Scientist: The binder covers a largely helical surface of a DUF3077 domain-containing protein from Enterobacteriaceae, where nonpolar side chains mix with charged ones beside a proline-containing loop.

The target sequence is MEDKKFEVDAGVEKEIIECFIGFIPPDTLPQLTEVAARMMAAAAIDKAVEMGKELNLTPEEAINRLLISLKYGHEMLERGETIH

The starting design, a 93-residue minibinder, is MSVEERLEELLEEAAERSEREGVSERSRERMIDILRSYAKSHVRESGLISDFFLAGNSDDPEELKRVFKERREEMWRVIRKFSEEFRRILEEQ

Predicted starting complex, target first:
């Protein structure tokens, strides 16, 4: 098994998923909420790594930038209804 | 693992969870088709992800707030459409 595993840090991935949960309407069915947030996180991570290559970022750097952007966007929106 | 393979793993997990919760096979297939359509729409709308990625590097907070608000509203519209269809499927079983 050749090692290309610059795998996503589990804690960072969890935070990204939680950011996307905060963007989902609160009346969404729980099954859909979890799956939708995970799907968004997977697609966003893949895109961030791809875009990061054009900026000469490592996958880890690109994913951290994604997380920072999501947290900032979440905080800038006046809807703090992500309280669970 | 590719993003497509990861999305299929998530769909399988959703199907297994629905089965444990007593959702019929037909209803599970309908729900999975809806989720697959949502995933394809989200991936094709990669501009949303790009906007989120770039927003942390913007010096214009008013523009940044506008972009996040617009993208969240679009995501809500799409997710609410699929959420209502899910709810309808569950009520029919």
């Amino acid at each position: 098994m050749e090692d290309k595993k610059f795998e996503v840090d589990a804690g960072v991935e969890k935070e990204i998923i939680e950011c996307f949960i905060g963007f989902i309407p609160p009346d969404t069915l729980p099954q859909l909420t979890e799956v939708a947030a995970r799907m968004m996180a997977a697609a966003a991570i893949d895109k961030a790594v791809e875009m990061g290559k054009e900026l000469n970022l490592t996958p880890e750097e690109a994913i951290n930038r994604l997380l920072i952007s999501l947290k900032y966007g979440h905080e800038m929106l006046e809807r703090g209804e992500t309280i669970h | 693992m590719s993003v497509e393979e990861r999305l299929e793993e998530l769909l399988e997990e959703a199907a297994e969870r629905s089965e444990r919760e007593g959702v019929s096979e037909r209803s599970r297939e309908r729900m999975i088709d809806i989720l697959r359509s949502y995933a394809k729409s989200h991936v094709r709308e990669s501009g949303l992800i790009s906007d989120f990625f770039l927003a942390g590097n913007s010096d214009d907070p008013e523009e940044l707030k506008r972009v996040f608000k617009e993208r969240r509203e679009e995501m809500w519209r799409v997710i609410r459409k699929f959420s209502e269809e899910f709810r309808r499927i569950l009520e029919e079983q």

What are the comparisons between variants based on?

Colleague: Every structure and binding outcome here is computed, not measured. Each variant is built on the best one so far, the working design, and compared with it.

Scientist: What happens with the swap Lys69Ile, in the binder's fourth helix?

Colleague: Predicted affinity is about the same, so the start remains the working design. Lysine rests against target Leu77, whereas the shorter isoleucine only grazes it. Elsewhere, binder Tyr38 gains a contact with target Met40, while binder Arg80 and Ser83 lose their packing against target Pro25 and Thr28.

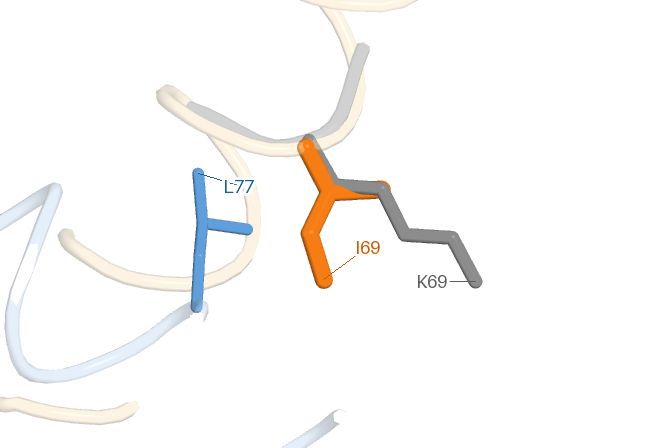
Lys69Ile is shown near target Leu77, with the old side chain in gray, the new one in orange and the target in blue. The close-ups each come from a single predicted structure, whose polar contacts are dashed; the discussion ignores those that don't recur across predictions.

Scientist: And Val3His, early in the first helix?

Colleague: It is level by the score and is not kept. Histidine preserves valine's packing against target Asp46 and adds a hydrogen bond to it. Binder Leu35 also reaches target Met39, but binder Glu21 loses its hydrogen bond to target Gln31, and binder Ser83 leaves target Thr28. The gains and losses may cancel.

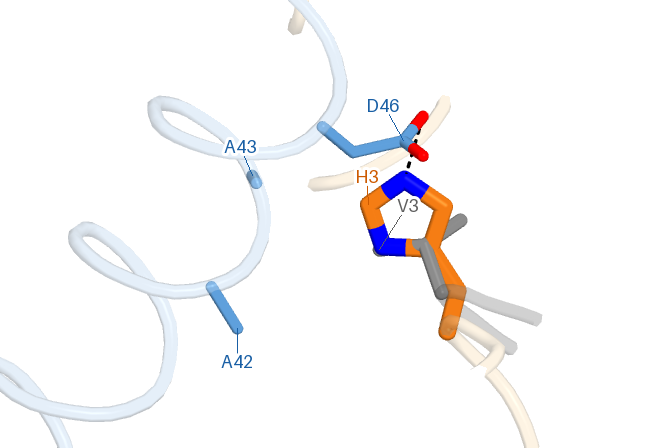
Val3His is shown with target Ala42, Ala43 and Asp46.

Scientist: What about Ser46Asp in a binder loop, together with Arg72Trp and Met75Trp in the fourth helix?

Colleague: That variant is predicted to bind about as tightly, and none of its swaps carries forward. Position 46 has no steady contact either way. Binder Arg72 lies against target Phe23, Leu77 and Arg79; tryptophan removes the like-charge pairing with that arginine but retains only the phenylalanine contact. At 75, tryptophan meets target Phe23 and Met40, as methionine does. The pose also shifts, trading polar links for packing elsewhere, so the individual effects cannot be separated.

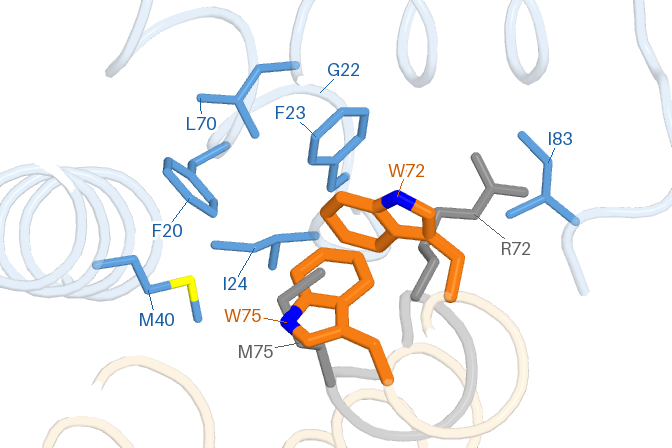
Arg72Trp and Met75Trp are shown among target residues including Phe20, Phe23, Met40 and Leu70.

Scientist: How does Leu35Ile, in the second helix, fare?

Colleague: Predicted affinity hardly moves, and leucine stays. Both isomers sit against target Val35, suggesting that this contact tolerates either branching pattern. Binder Trp76 loses its packing against target Phe23, with no evident net cost.

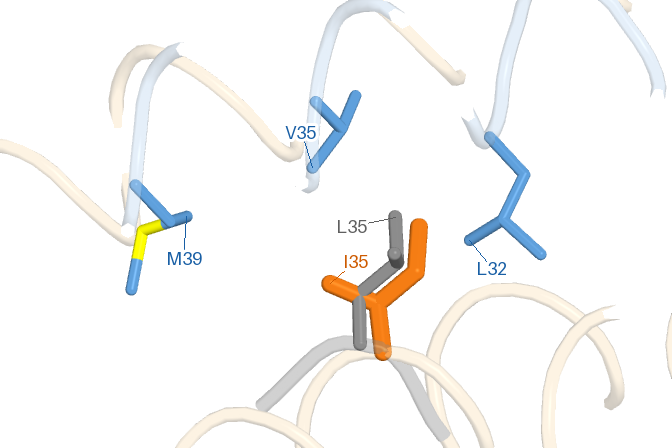
Leu35Ile is shown with target Leu32, Val35 and Met39.

Scientist: Arg17Glu reverses a charge in the first helix. What follows?

Colleague: The result is a tie by the score, so arginine remains. Its salt bridge to target Glu34 disappears, glutamate finds no lasting partner, and binder Ser83 slips off target Thr28. Salt bridges exposed to water often contribute little, which may be the case here.

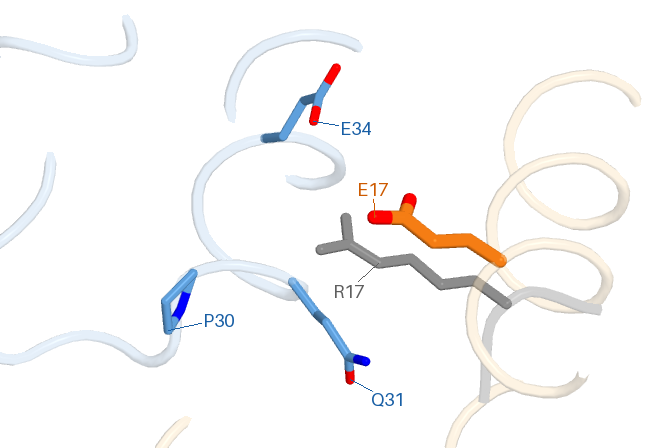
Arg17Glu is shown with target Pro30, Gln31 and Glu34.

Scientist: Back in the fourth helix, what does Lys69Val do?

Colleague: It leaves predicted affinity essentially unchanged and is set aside. Valine gives up lysine's contact with target Leu77 and merely brushes target Ile83. Together with the isoleucine result, this suggests that little depends on lysine's packing here.

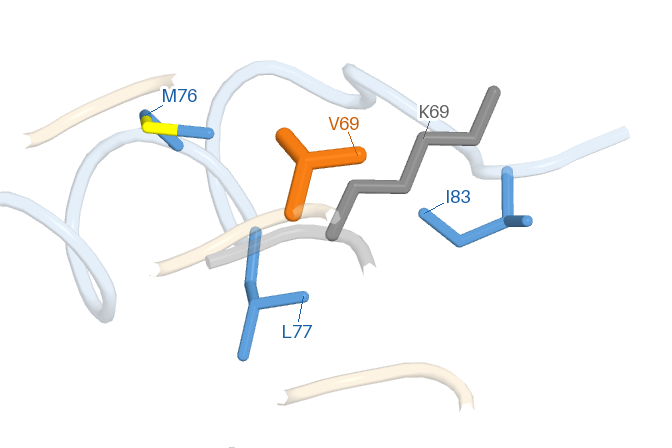
Lys69Val is shown with target Met76, Leu77 and Ile83.

Scientist: And an aromatic ring in the second helix, with Leu35Phe?

Colleague: The variant is comparable by the score, and the working design keeps leucine. Leucine contacts target Val35, but the placement of phenylalanine is uncertain, so the contacts cannot explain this outcome.

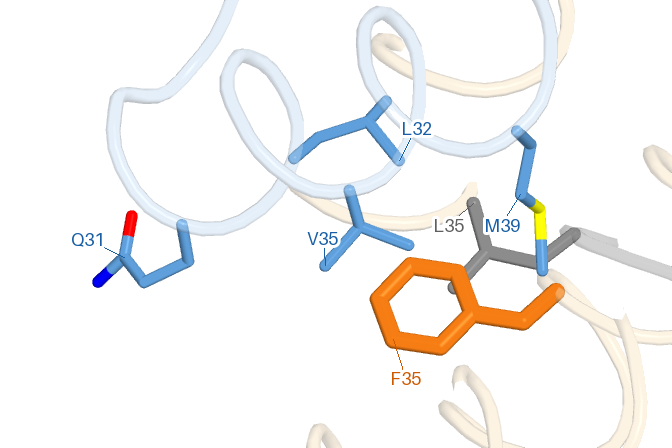
Leu35Phe is shown with target Gln31, Leu32, Val35 and Met39.

Scientist: What comes of Leu10Ile, in the first helix?

Colleague: Predicted affinity rises, and this becomes the working design. Both side chains lie against target Arg38 and Met39, while elsewhere binder Ser83 loosens from target Thr28. Those contacts do not explain the gain. Isoleucine branches closer to the backbone, and that shape may fit better against the methionine and the arginine's hydrocarbon stem.

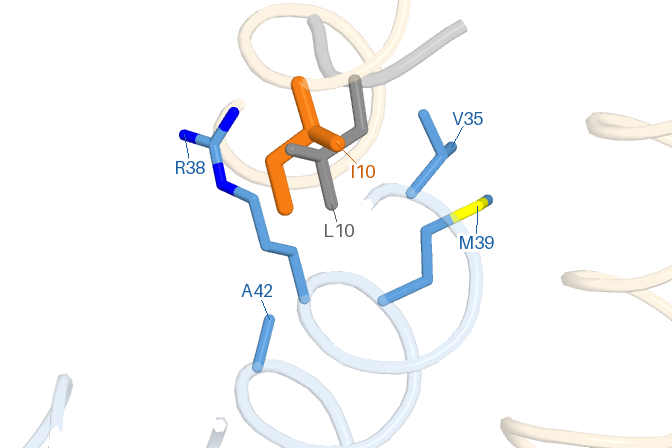
Leu10Ile is shown with target Val35, Arg38, Met39 and Ala42.

Scientist: About a turn along that helix, what about Glu13Ala?

Colleague: It is predicted to bind more weakly, so glutamate stays. Binder Glu13 forms a salt bridge with target Arg38, while the small, uncharged alanine makes no stable contact. This charge pair appears to matter more than the one between binder Arg17 and target Glu34, perhaps because it holds an arginine that binder Ile10 also leans on.

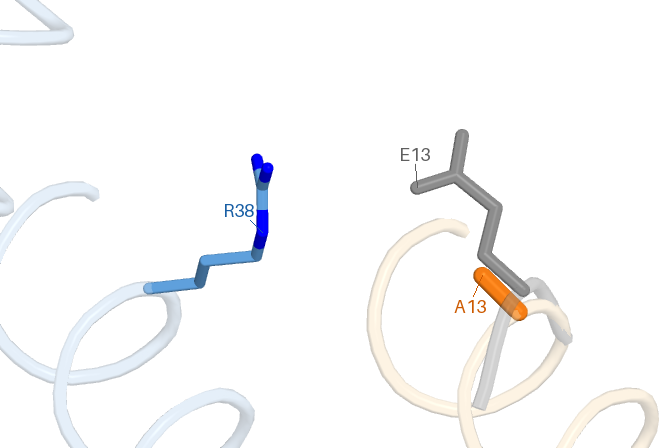
Glu13Ala is shown with target Arg38.

Scientist: How does Ser83Asn, in the fourth helix, compare?

Colleague: It is superior by the score and joins the working design. Serine only skims target Thr28, Leu29 and Leu32. Asparagine packs against target Thr28 and Leu32 and hydrogen-bonds to the backbone of target Leu29. Its longer reach and amide group probably suit a loop, where backbone groups can be free to take a partner. Some packing elsewhere is rearranged too, including a new contact between binder Ser50 and target Lys47.

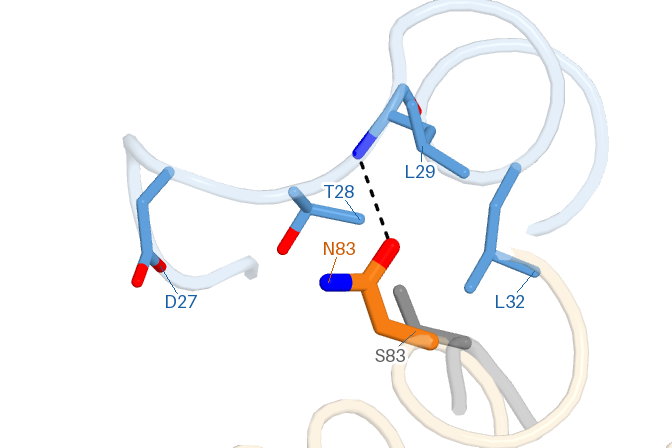
Ser83Asn is shown with target Asp27, Thr28, Leu29 and Leu32.

Scientist: Suppose Ser50Thr and Gly56Asn in the third helix come with Phe86Lys in the fourth?

Colleague: Predicted affinity falls sharply, and all three are dropped. At 50, threonine keeps serine's contact with target Met51 but loses target Lys47. At 56, a glancing contact with target Ser69 gives way to packing against target Arg65. Binder Phe86 covers target Leu29 and Leu32, whereas lysine meets only the latter. Binder Asn83 also loses its backbone hydrogen bond and its contact with target Leu32. A charge beside those leucines plausibly disrupts the patch, though no swap can be blamed alone.

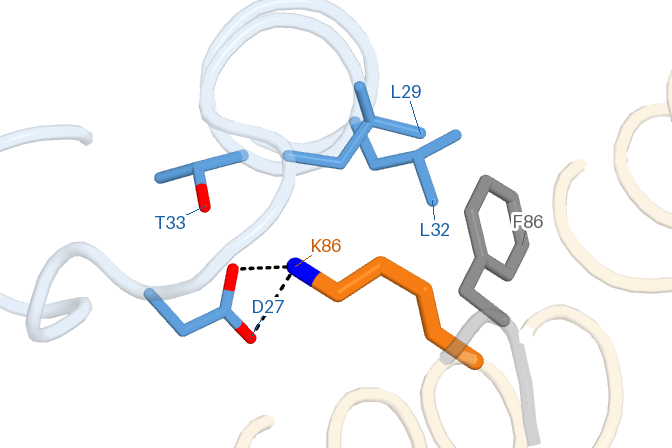
Phe86Lys is shown with target Asp27, Leu29, Leu32 and Thr33.

Scientist: What does Ile10Val do in the first helix?

Colleague: It is inferior by the score, so isoleucine is retained. Valine still meets target Arg38 and Met39 and even adds target Val35, while binder Ser50 loses target Lys47. Valine shares isoleucine's early branch but is a carbon smaller. Since leucine also trails isoleucine, the site seems to care about both size and shape.

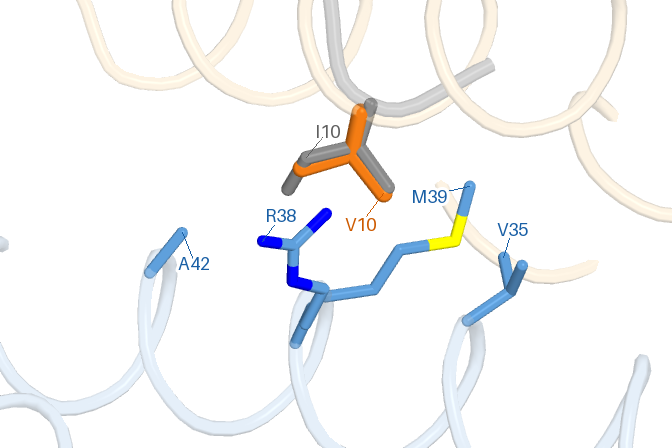
Ile10Val is shown with target Val35, Arg38, Met39 and Ala42.

Scientist: And Val3Ile, in the same helix?

Colleague: Predicted binding holds steady, and valine stays. Isoleucine adds target Ala42 and Ala43 to the existing contact with target Asp46. However, binder Val43, Ser50 and Phe53 lose contacts with target Met40, Met51 and Ala62, respectively, which may offset the extra packing.

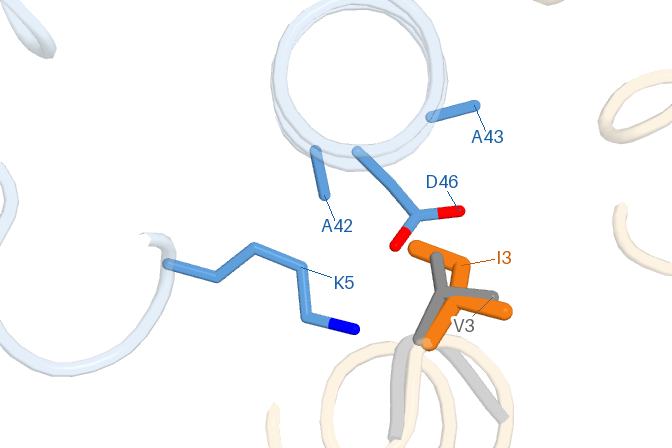
Val3Ile is shown with target Lys5, Ala42, Ala43 and Asp46.

Scientist: What is the effect of Phe82Val, in the fourth helix?

Colleague: The variant is predicted to bind more tightly and becomes the working design. Phenylalanine scarcely touches target Leu32, yet the smaller valine settles against it. Binder Ala14 and Arg17 gain packing against target Val35 and Gln31, although contacts with target Met39, Met40 and Leu70 are lost elsewhere. Removing the bulky ring may let this end of the binder seat more closely.

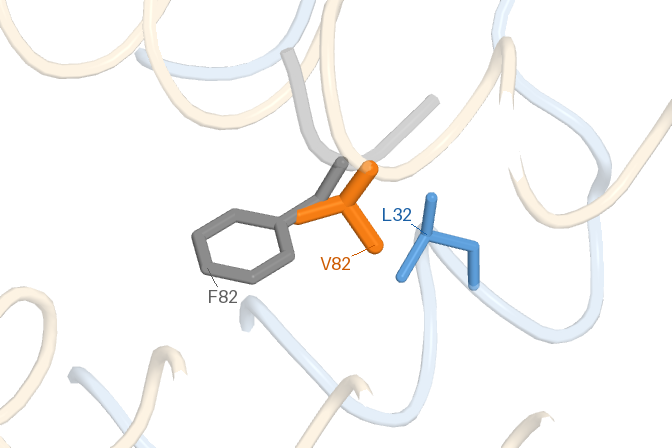
Phe82Val is shown with target Leu32.

Scientist: What about the loop swap Ser46Asp on its own?

Colleague: There is no real change by the score, and it is not adopted. In the working design, serine now touches target Ala43, while aspartate has no consistent partner. Other binder residues gain packing against target Ala36, Met39 and Met40 and lose some against target Lys47 and Phe23, apparently an even exchange.

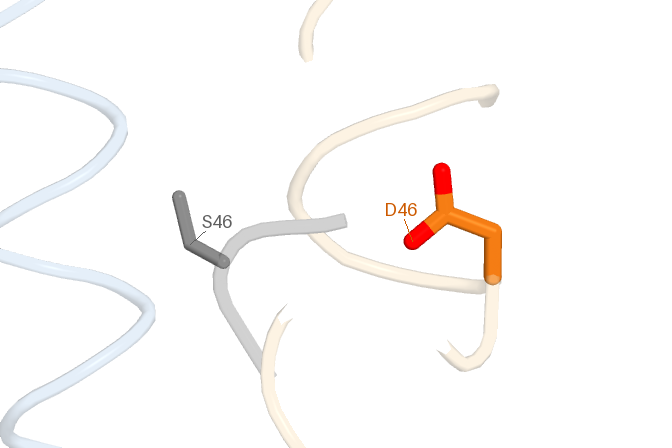
Ser46Asp is shown with the old binder laid onto the new pose and no target residue near enough to draw.

Scientist: How do Ser18Leu, Tyr38Phe and Asn57Leu fare together, in the first, second and third helices?

Colleague: Predicted affinity rises, and all three enter the working design. Beforehand, binder Ser18 and Tyr38 have no steady contacts, and binder Asn57 only grazes target Arg65. Now Leu18 meets target Gln31, Phe38 lies against target Ala36 and Met39, and Leu57 rests on target Arg65. Binder Leu11 and Ala39 also reach target Met39, and binder Glu21 hydrogen-bonds to target Gln31. Less polar side chains cost less to remove from water, which may explain the gain, but the credit belongs to the set.

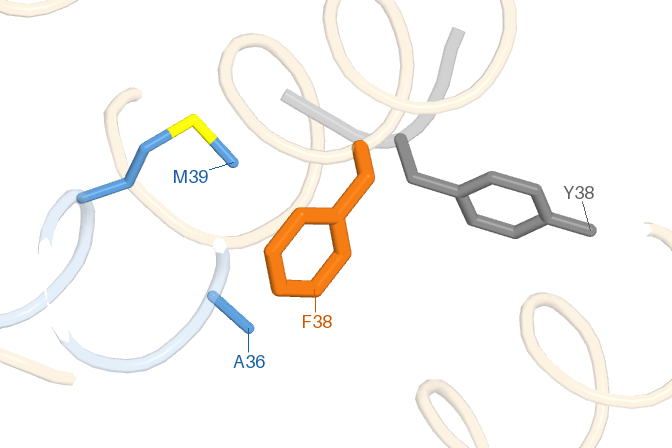
Tyr38Phe is shown with target Ala36 and Met39.

Scientist: What happens with Leu7Ile, in the first helix?

Colleague: It is predicted to bind about equally well, so leucine stays. Either side chain contacts target Met39. The same swap helps at binder position 10, suggesting that the value of branching depends on the local fit.

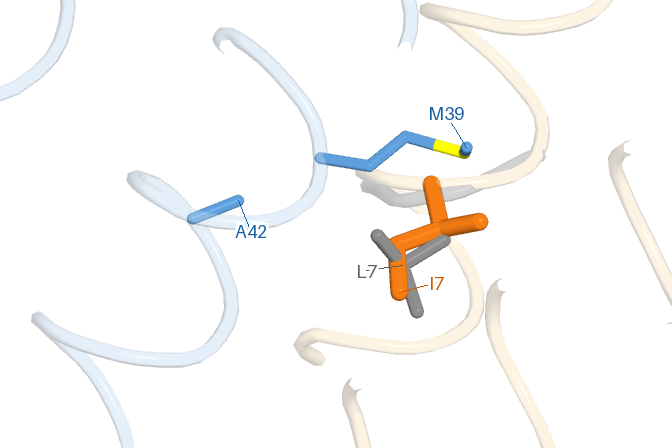
Leu7Ile is shown with target Met39 and Ala42.

Scientist: And Ala39Tyr, in the binder's second helix?

Colleague: The two are on a par by the score, and alanine remains. Tyrosine keeps the contact with target Met39 and extends to target Ala43, but binder Leu11 loses that methionine. Binder Phe53 gains target Leu55, and binder Trp76 moves its hydrogen bond from the backbone of target Phe23 to that of Gly22. The ring seems to be accommodated without net benefit.

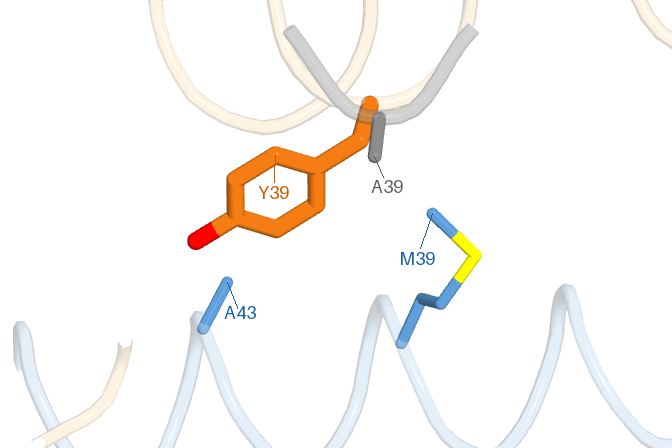
Ala39Tyr is shown with target Met39 and Ala43.

Scientist: Which design stands highest overall?

Colleague: The one carrying Leu10Ile, Ser18Leu, Tyr38Phe, Asn57Leu, Phe82Val and Ser83Asn. It is far superior to the start by the score, and its interface is predicted with confidence.

Its sequence is MSVEERLEEILEEAAERLEREGVSERSRERMIDILRSFAKSHVRESGLISDFFLAGLSDDPEELKRVFKERREEMWRVIRKVNEEFRRILEEQ

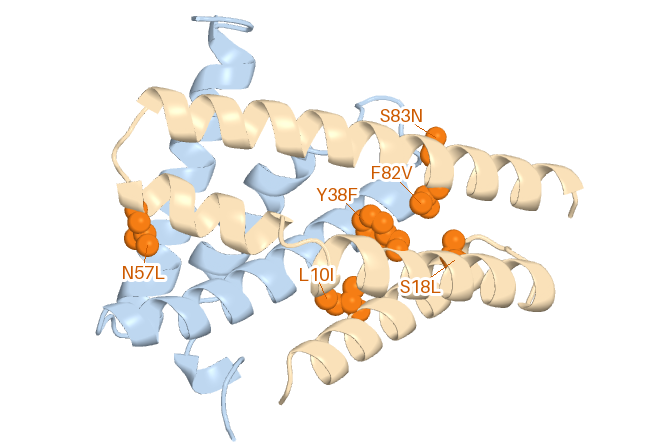
The whole final complex is shown with the target in pale blue, the binder in pale orange and side chains that differ from the start as orange spheres.

Scientist: So what does this target want from a binder?

Colleague: The predictions favor well-fitted nonpolar packing around target Met39, with isoleucine at binder position 10 and glutamate at 13 to pair with target Arg38. Around target Leu29 and Leu32, they favor a compact valine at binder position 82, an asparagine at 83 that reaches the loop backbone, and probably a nonpolar ring at 86. Binder Leu18, Phe38 and Leu57 are favored as a group.

Binder Phe52, Phe68 and Trp76 also carry the modelled interface around target Phe23, as binder Phe53 does at target Met51, though no variant tests them. Extra bulk at binder positions 3, 35 and 39 brings no predicted gain. The changes to avoid are leucine or valine at 10, loss of the salt bridge at 13, and the combination of Thr50, Asn56 and Lys86, which puts a charge against the target's leucine patch.